# Reading the interface of a minibinder for a DUF1854 protein

The starting design is an 86-residue minibinder whose three helices lie against a DUF1854 domain-containing protein from unclassified Candidatus Bathyarchaeota. Every structure and binding outcome here is a prediction, with no experimental measurement behind it.

Target sequence: MTLKTFIEKLNIVRPEEISICLDEEKNVLFLRYKNTLYQDVVPERPFPISYPEFVILKDSKGDDICSIKDIRKLDDKSRASLEKLLDTLYFIPKILKIIRLEATGDRFEWETETERGKRTFTTRGRRSILFLGNKMVITDTDDNLYQVEDIGALDEKSRKIIQSTF

Starting binder: MSLDERNGEGIKREIERAKGKAPVKTLISMLKGLYSVVEGLAERAEEEEDEERKEELERIAEELAELYEEWLEEVEEEEAEEERRR

The two are predicted to dock like this:
Amino acid sequence: MTLKTFIEKLNIVRPEEISICLDEEKNVLFLRYKNTLYQDVVPERPFPISYPEFVILKDSKGDDICSIKDIRKLDDKSRASLEKLLDTLYFIPKILKIIRLEATGDRFEWETETERGKRTFTTRGRRSILFLGNKMVITDTDDNLYQVEDIGALDEKSRKIIQSTF
Amino acid sequence: MSLDERNGEGIKREIERAKGKAPVKTLISMLKGLYSVVEGLAERAEEEEDEERKEELERIAEELAELYEEWLEEVEEEEAEEERRR
């Protein structure tokens, strides 16, 4: 039946079965898995917001090699190599301070300070904002993503703006 | 409360955001991630001897596999059409 075939194609590996290092010249990965060295490996992070620890490793043709249930369980060298490339591919700017947040109808206008400088943007509706514990992820009307990595670490003004708005 | 429960709403929203924009191959990769979450929850239910919860999660896993097969067929049809157009 389809479930057994699906599990086989998913190929979730145990973290001790693989070793990963970064090919800094090409910005792809070397992967050692089952006595084979794969070159030109590219990671995919299907849920960069809600399940970022799940990663699929793909060969140069884009075919899946294996899946990692939780990259945090990899040995330190493999995790560091993988995260360095993933941070480049799946960058979401961090909001450091909320300067102003105004509601007009179903729209919110944001003025923020981010790690990449000042950003002003519009979001539509409360569904454009996702709360994941103390983390916040915001999608603007142009489909750009922003994050508050830890609401509790924000300055008092920013925290009050969030509390009074949401 | 578990981290997976909070991730469930976020996972659903990410899938909804991807539908209509992302290629079907990306949606297939998302199904693989969903299965990984469901498998972890089923393992926890088994450790807690919660048979009812485990059976529910196993049914959800079967539904994901069925959806995977459906979407894989769609990808194969799209690739065949693109080859005919070149």

Binder helix 1 follows the target loop from Phe47 to Ser50 and reaches Leu130 and Asp143. Helix 2 crosses target Tyr51, Phe54 and Ile56, and joins helix 3 against the target's N-terminal helix, around Phe6.

Each variant is made from the best design so far, the incumbent, and compared with it. Substitutions always refer to the binder.

## 1. K32M

Is K32M predicted to be favourable or unfavourable for binding? Strongly unfavourable, so the starting design stays.

Binder Lys32, on helix 2, lays its hydrocarbon stem against target Leu10, Phe54 and Ile56 and forms a salt bridge with Asp64. Methionine offers a similar stem without the charge, and the variant cannot be placed reliably on the target. The salt bridge may help to locate this particular design.

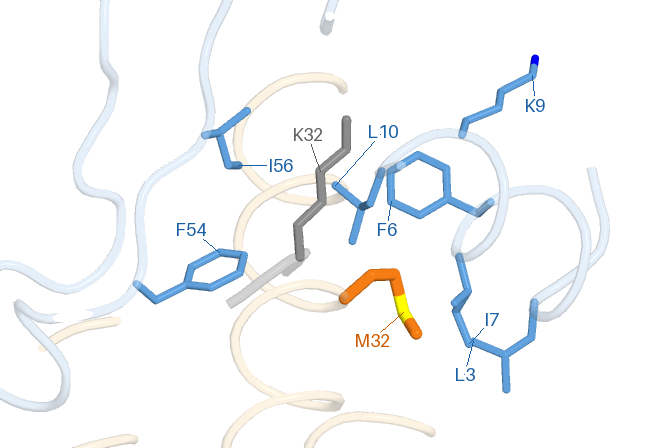
K32M near target Leu10, Phe54 and Ile56, with the old side chain gray, the new one orange and target residues blue. Dashes in these pictures mark polar contacts in a single prediction; only those that persist from model to model count as bonds in the text.

## 2. E14D and K32H

How would E14D with K32H change the modelled interaction? They would weaken it greatly, and neither is kept.

Binder Glu14, on helix 1, rests against target Phe47 and Ile49 and hydrogen-bonds to Ser50 and the backbone of Ile49 and Ser50. Aspartate has less reach, while histidine at 32 is shorter than lysine and mostly uncharged. No dependable binding arrangement emerges, and either substitution could be responsible.

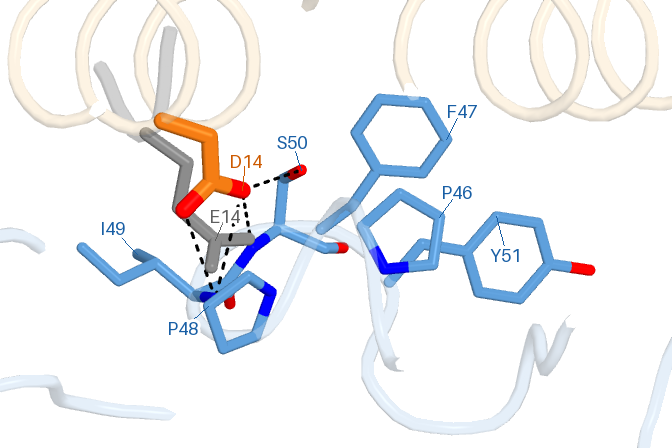
E14D beside target Phe47, Ile49 and Ser50.

## 3. G10V and K32R

Would G10V with K32R strengthen the predicted grip? No, they weaken it severely, and the incumbent stands.

Binder Gly10, on helix 1, only brushes target Ser50 and Leu130, but a branched valine might crowd them. Arginine at 32 keeps the charge that pairs with target Asp64, though in a broader group. The variant's position is too uncertain to show whether either clashes.

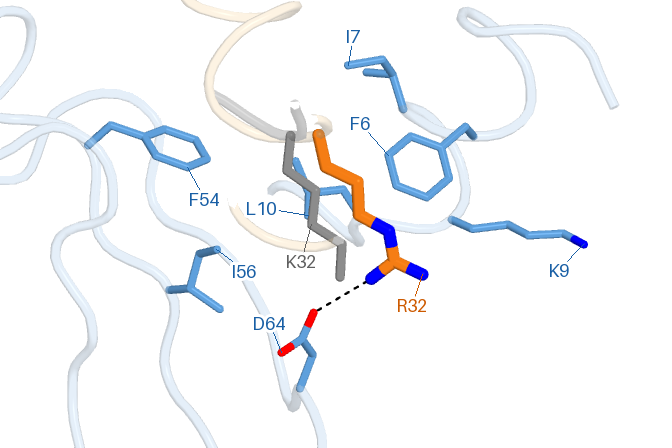
K32R among target Leu10, Phe54, Ile56 and Asp64.

## 4. G10S and M30Q

Would G10S with M30Q disrupt binding in the model? Yes, badly, so both are dropped.

Binder Met30, on helix 2, leans on target Phe47, and glutamine would bring a polar amide to that hydrophobic contact. Serine adds a side chain where binder Gly10 passes target Ser50. Either could explain why no convincing complex forms.

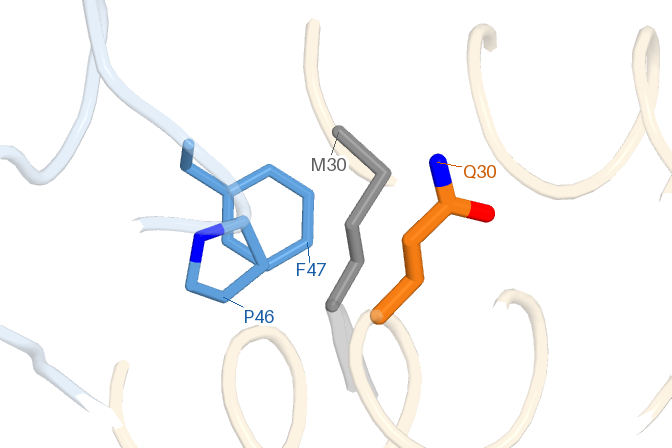
M30Q next to target Pro46 and Phe47.

## 5. R6G and S29N

True or false: the variant with R6G and S29N is predicted to bind about as well as the incumbent? False; it fares far worse and is set aside.

Binder Ser29 hydrogen-bonds to target Glu44 and sits against Pro46, a spacing that the larger asparagine may not suit. Binder Arg6 merely grazes target Leu132 and Gly133, but glycine could loosen helix 1. Without a trustworthy placement, both explanations remain guesses.

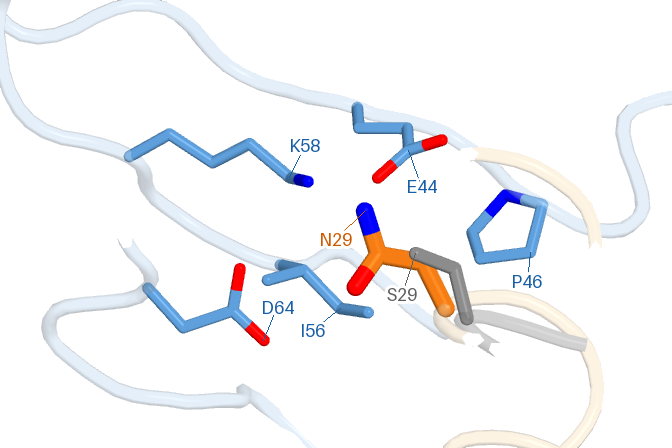
S29N near target Glu44, Pro46 and Lys58, with the variant laid onto the earlier design's pose.

## 6. E14P and A61V

Are E14P and A61V together expected to be favourable or unfavourable? Very unfavourable; the starting design remains the incumbent.

Proline cannot reproduce the hydrogen bonds from binder Glu14 to target Ile49 and Ser50, and it tends to kink helices. Binder Ala61, on helix 3, scarcely meets target Leu3. The variant finds no clear seat on the target, with proline the likelier, though unproven, cause.

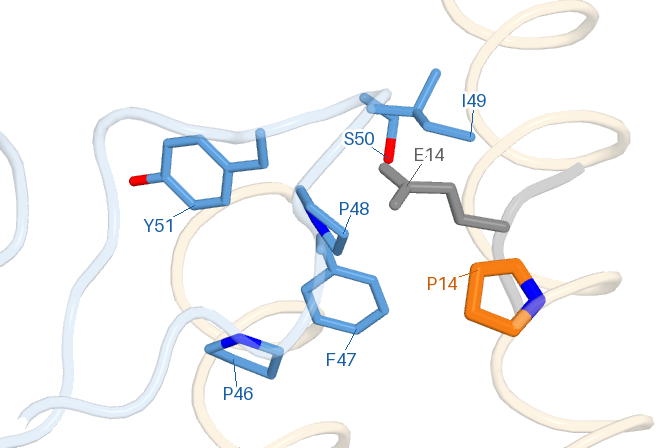
E14P beside the target loop from Pro46 to Tyr51.

## 7. R6Q and S36V

How would R6Q with S36V change the computed interaction? They would strengthen it, and this variant becomes the incumbent.

Binder Gln6 hydrogen-bonds to the backbone of target Gly133, which arginine only skimmed. On helix 2, Val36 gives up serine's hydrogen bond to target Tyr51 but still nestles against Tyr51 and Phe54, and now meets Lys69. Binder Met30 also gains target Pro46. A small hydrophobic side chain plausibly suits the aromatic patch, though either substitution may supply the gain.

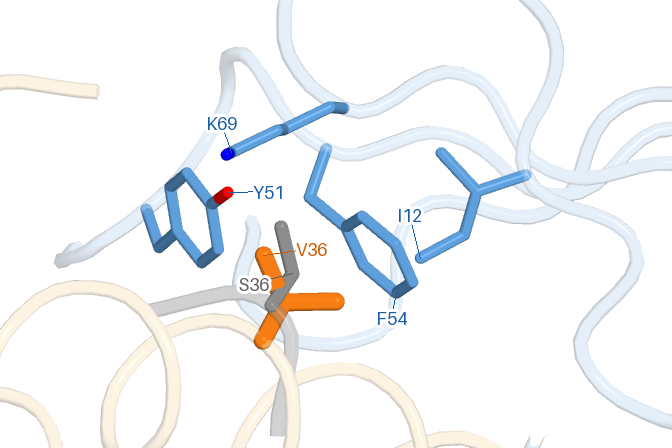
S36V among target Ile12, Tyr51, Phe54 and Lys69.

## 8. G10R

Would G10R tighten the binder's predicted hold? No, it weakens it sharply, so Gly10 stays.

Binder Arg10 gains contact with target Leu132, but hydrogen bonds disappear around it: binder Gln6 to target Gly133, binder Ile11 to target Ser50, and binder Arg13 to target Arg127. Glycine probably lets helix 1 approach closely enough for its neighbours to bond.

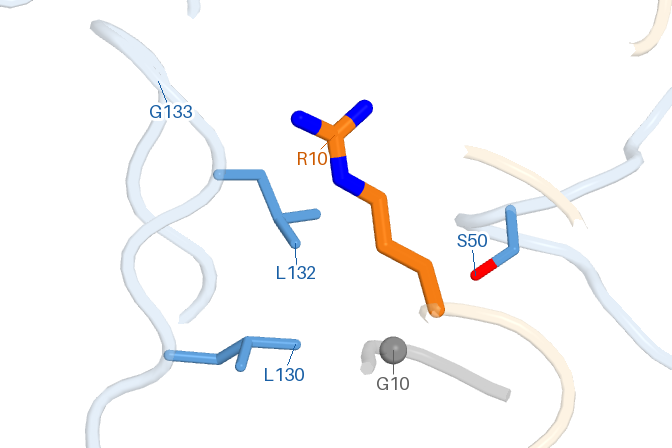
G10R near target Ser50, Leu130, Leu132 and Gly133.

## 9. V36S and V37A

Would V36S with V37A disrupt predicted binding? Yes, it weakens, and both valines are retained.

Binder Ser36 recovers its hydrogen bond to target Tyr51 and still touches Phe54, but loses valine's packing against Tyr51 and Lys69. Binder Ala37 still meets target Tyr51, with a smaller side chain. The restored bond apparently fails to repay the combined loss of hydrophobic surface.

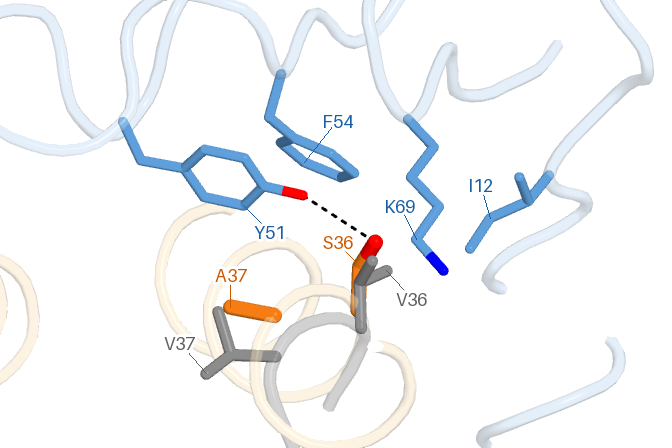
V36S and V37A beside target Tyr51, Phe54 and Lys69.

## 10. M30I and V36Y

True or false: M30I with V36Y leaves modelled binding about equal to the incumbent's? False; it is much worse, and the pair is discarded.

Flexible binder Met30 fits against target Pro46 and Phe47, which branched isoleucine may do less well. Tyrosine may overfill the space that binder Val36 occupies by target Tyr51, Phe54 and Lys69. The modelled complex is too uncertain to separate these possibilities.

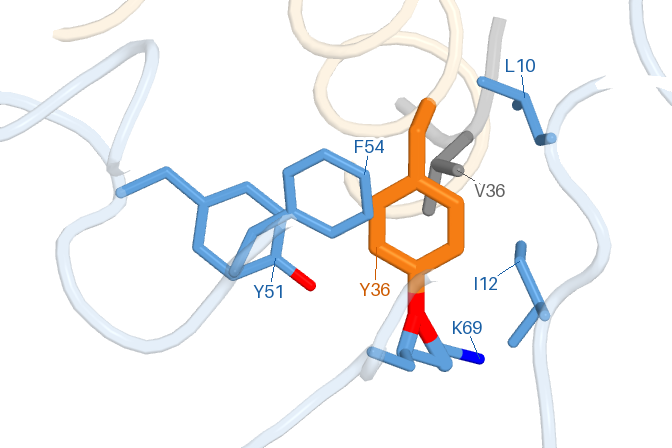
V36Y among target Ile12, Tyr51, Phe54 and Lys69.

## 11. R13K and K32R

Is R13K with K32R favourable or unfavourable for predicted binding? Highly unfavourable, so the incumbent holds.

Binder Arg13 hydrogen-bonds to the backbone of target Arg127 and lies against Leu130, while binder Lys32 pairs with target Asp64. Both substitutions preserve charge, yet the variant has no well-defined position. Shape or hydrogen-bond geometry presumably matters at one or both sites.

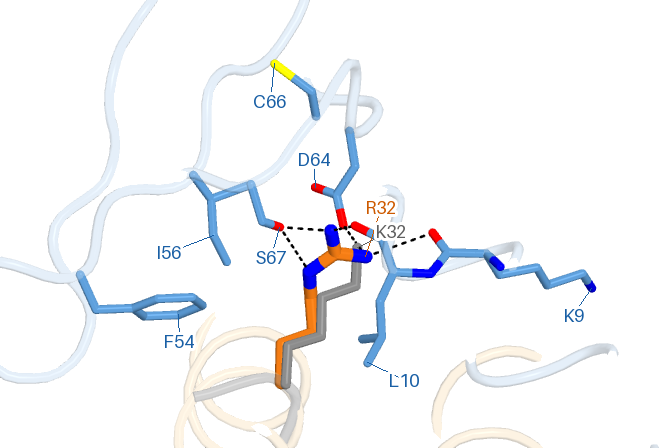
K32R near target Leu10, Ile56 and Asp64.

## 12. G33W and Y35V

How would G33W with Y35V alter the predicted interaction? They would weaken it, and neither goes forward.

Binder Trp33 reaches target Phe47, Tyr51 and Phe54, which glycine hardly contacts. However, binder Val36 trades target Tyr51 and Phe54 for Ile12, and binder Lys32 loses target Ile56. Where binder Tyr35 covers target Leu3, Phe6, Ile7 and Leu10, valine keeps only Phe6. Displacement by tryptophan, lost coverage at 35, or both may outweigh the gains.

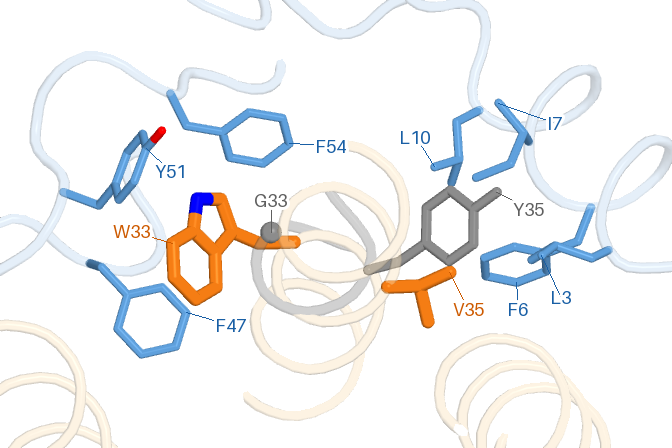
Y35V and G33W with target Phe6, Leu10, Phe47, Tyr51 and Phe54.

## 13. N7I and Y35F

Would N7I with Y35F strengthen the modelled grip? Yes, and both join R6Q and S36V in the incumbent.

Binder Phe35 covers target Leu3, Phe6, Ile7 and Leu10 just as tyrosine does, so the hydroxyl seems dispensable. Binder Ile7, like asparagine, only grazes target Ser50 and Leu132. These contacts do not explain the improvement.

Helix 1 may settle differently: binder Leu3 and Gln6 gain target Leu132 and Phe131 respectively, and binder Glu9 pairs with target Arg127, although packing against target Leu130 and Leu145 is lost.

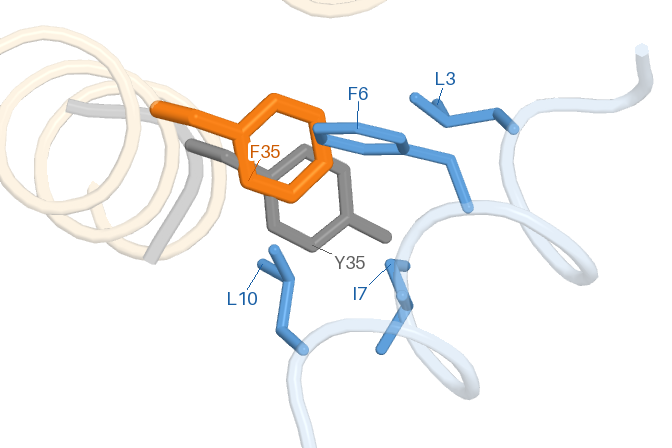
Y35F against target Leu3, Phe6, Ile7 and Leu10.

## 14. E79L

Would E79L disrupt computed binding? No, it enhances it greatly, and the variant becomes the incumbent.

Binder Glu79, on helix 3, has no lasting contact with the target, whereas leucine settles against target Leu3. Binder Ile28 also gains target Leu3, and binder Leu31 and Lys32 gain target Ile7. Meanwhile, binder Phe35 leaves target Leu3 and Phe6, and binder Ser29 leaves target Pro46. Replacing the charge seems to create a hydrophobic berth between helices 2 and 3 for the target's N-terminal helix.

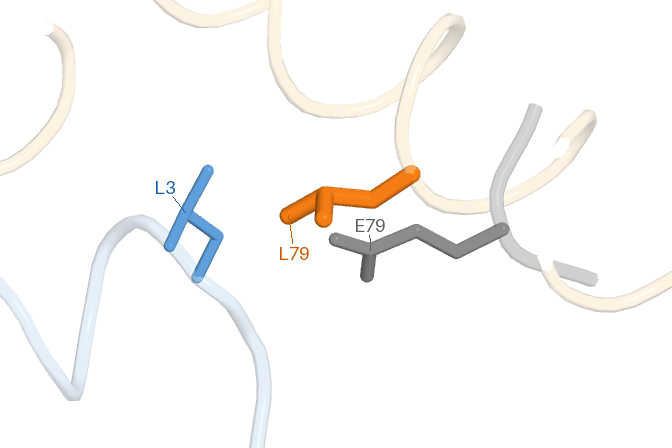
E79L beside target Leu3, with the old binder laid onto the new pose.

## 15. K32L and E76M

True or false: the variant with K32L and E76M is expected to bind about as well as the incumbent? True, and the incumbent stays.

Binder Leu32 loses the salt bridge to target Asp64 and contact with Ile7 and Ile56, but keeps Leu10 and adds Phe6. On helix 3, position 76 shifts from target Leu3 to Met1. Lysine at 32 is thus dispensable in this setting, despite the K32M result. The improved interface may cushion its loss, or the new hydrophobic contacts may compensate.

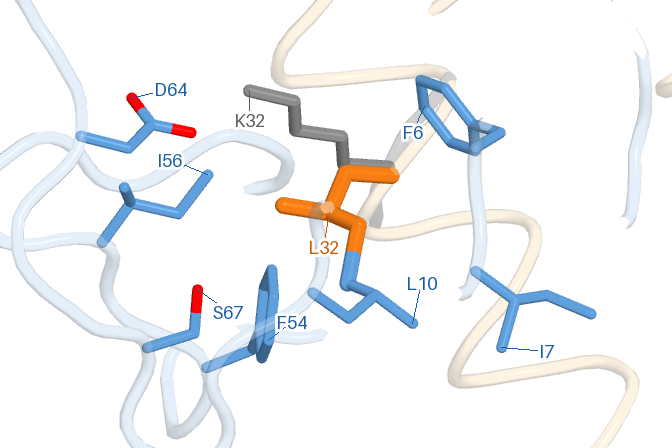
K32L near target Phe6, Ile7, Leu10 and Asp64.

## 16. R13D and E76Q

Is R13D with E76Q predicted to be favourable or unfavourable? Neither; the pair looks neutral and is not adopted.

Binder Arg13 hydrogen-bonds to the backbone of target Arg127 and Ile129 but sits near Arg127's positive charge. Aspartate forms a salt bridge with that arginine instead, while binder Glu9 loses its own. Binder Gln76 keeps glutamate's contact with target Leu3. Gains and losses plausibly cancel.

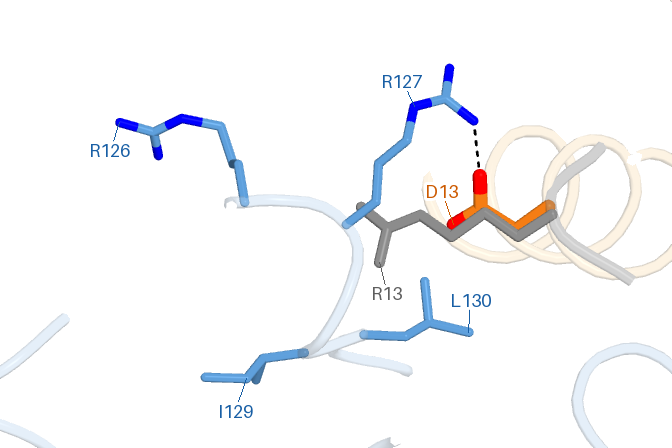
R13D beside target Arg126, Arg127, Ile129 and Leu130.

## 17. Q6E and E76M

How would Q6E with E76M change the modelled interaction? They would likely leave its strength unchanged, so the incumbent remains.

Binder Glu6 preserves glutamine's contacts with target Phe131, Leu132 and the Gly133 backbone. Binder Met76 only brushes target Met1, and positions 75, 76 and 79 lose target Leu3. A new salt bridge from binder Lys25 to target Asp63 may offset this, but the contacts do not fully explain the tie.

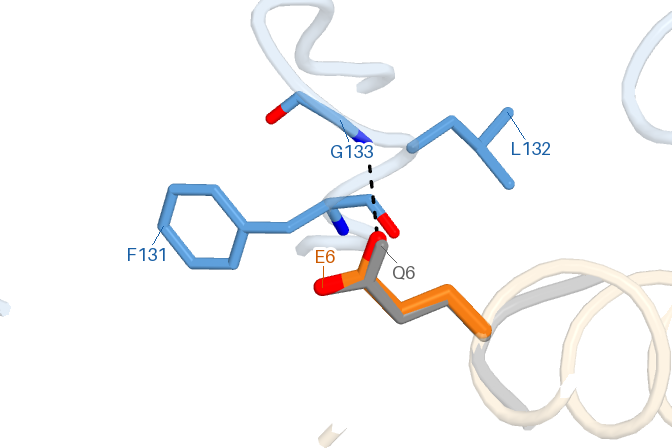
Q6E beside target Phe131, Leu132 and Gly133.

## The best design and what the target wants

Variant 14, carrying R6Q, N7I, Y35F, S36V and E79L, is the best overall and is predicted to bind far better than the start.

Final binder: MSLDEQIGEGIKREIERAKGKAPVKTLISMLKGLFVVVEGLAERAEEEEDEERKEELERIAEELAELYEEWLEEVEEELAEEERRR

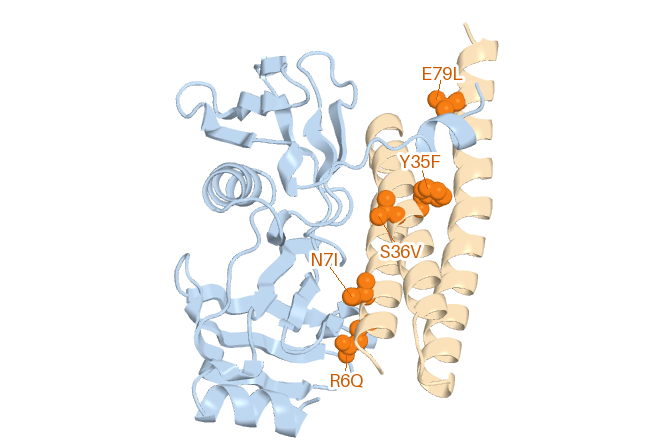
The whole final complex, with the target pale blue, the binder pale orange and side chains that differ from the start as orange spheres.

The predictions most clearly favour a hydrophobic side chain at binder position 79, facing target Leu3; E79L is the only gain traced to a single substitution. Paired substitutions support compact hydrophobic residues at 36 and 37 by target Tyr51, an aromatic ring at 35, and glutamine or glutamate at 6 by target Gly133.

The favoured designs also keep binder Gly10 for close approach, Glu14 for hydrogen bonds to target Ile49 and Ser50, Ser29 by target Glu44, and Met30 on target Phe47, although only Gly10 is tested alone. Lysine is the safest choice at 32, with leucine tolerated alongside E76M in the improved interface. Positions 13 and 76 can accept some changes of charge.

The predictions argue against bulk at binder position 10 and, less directly, against proline at 14, arginine at 32 and large rings at 33 or 36. They favour added hydrophobic contact that leaves the hydrogen bonds along helix 1 intact.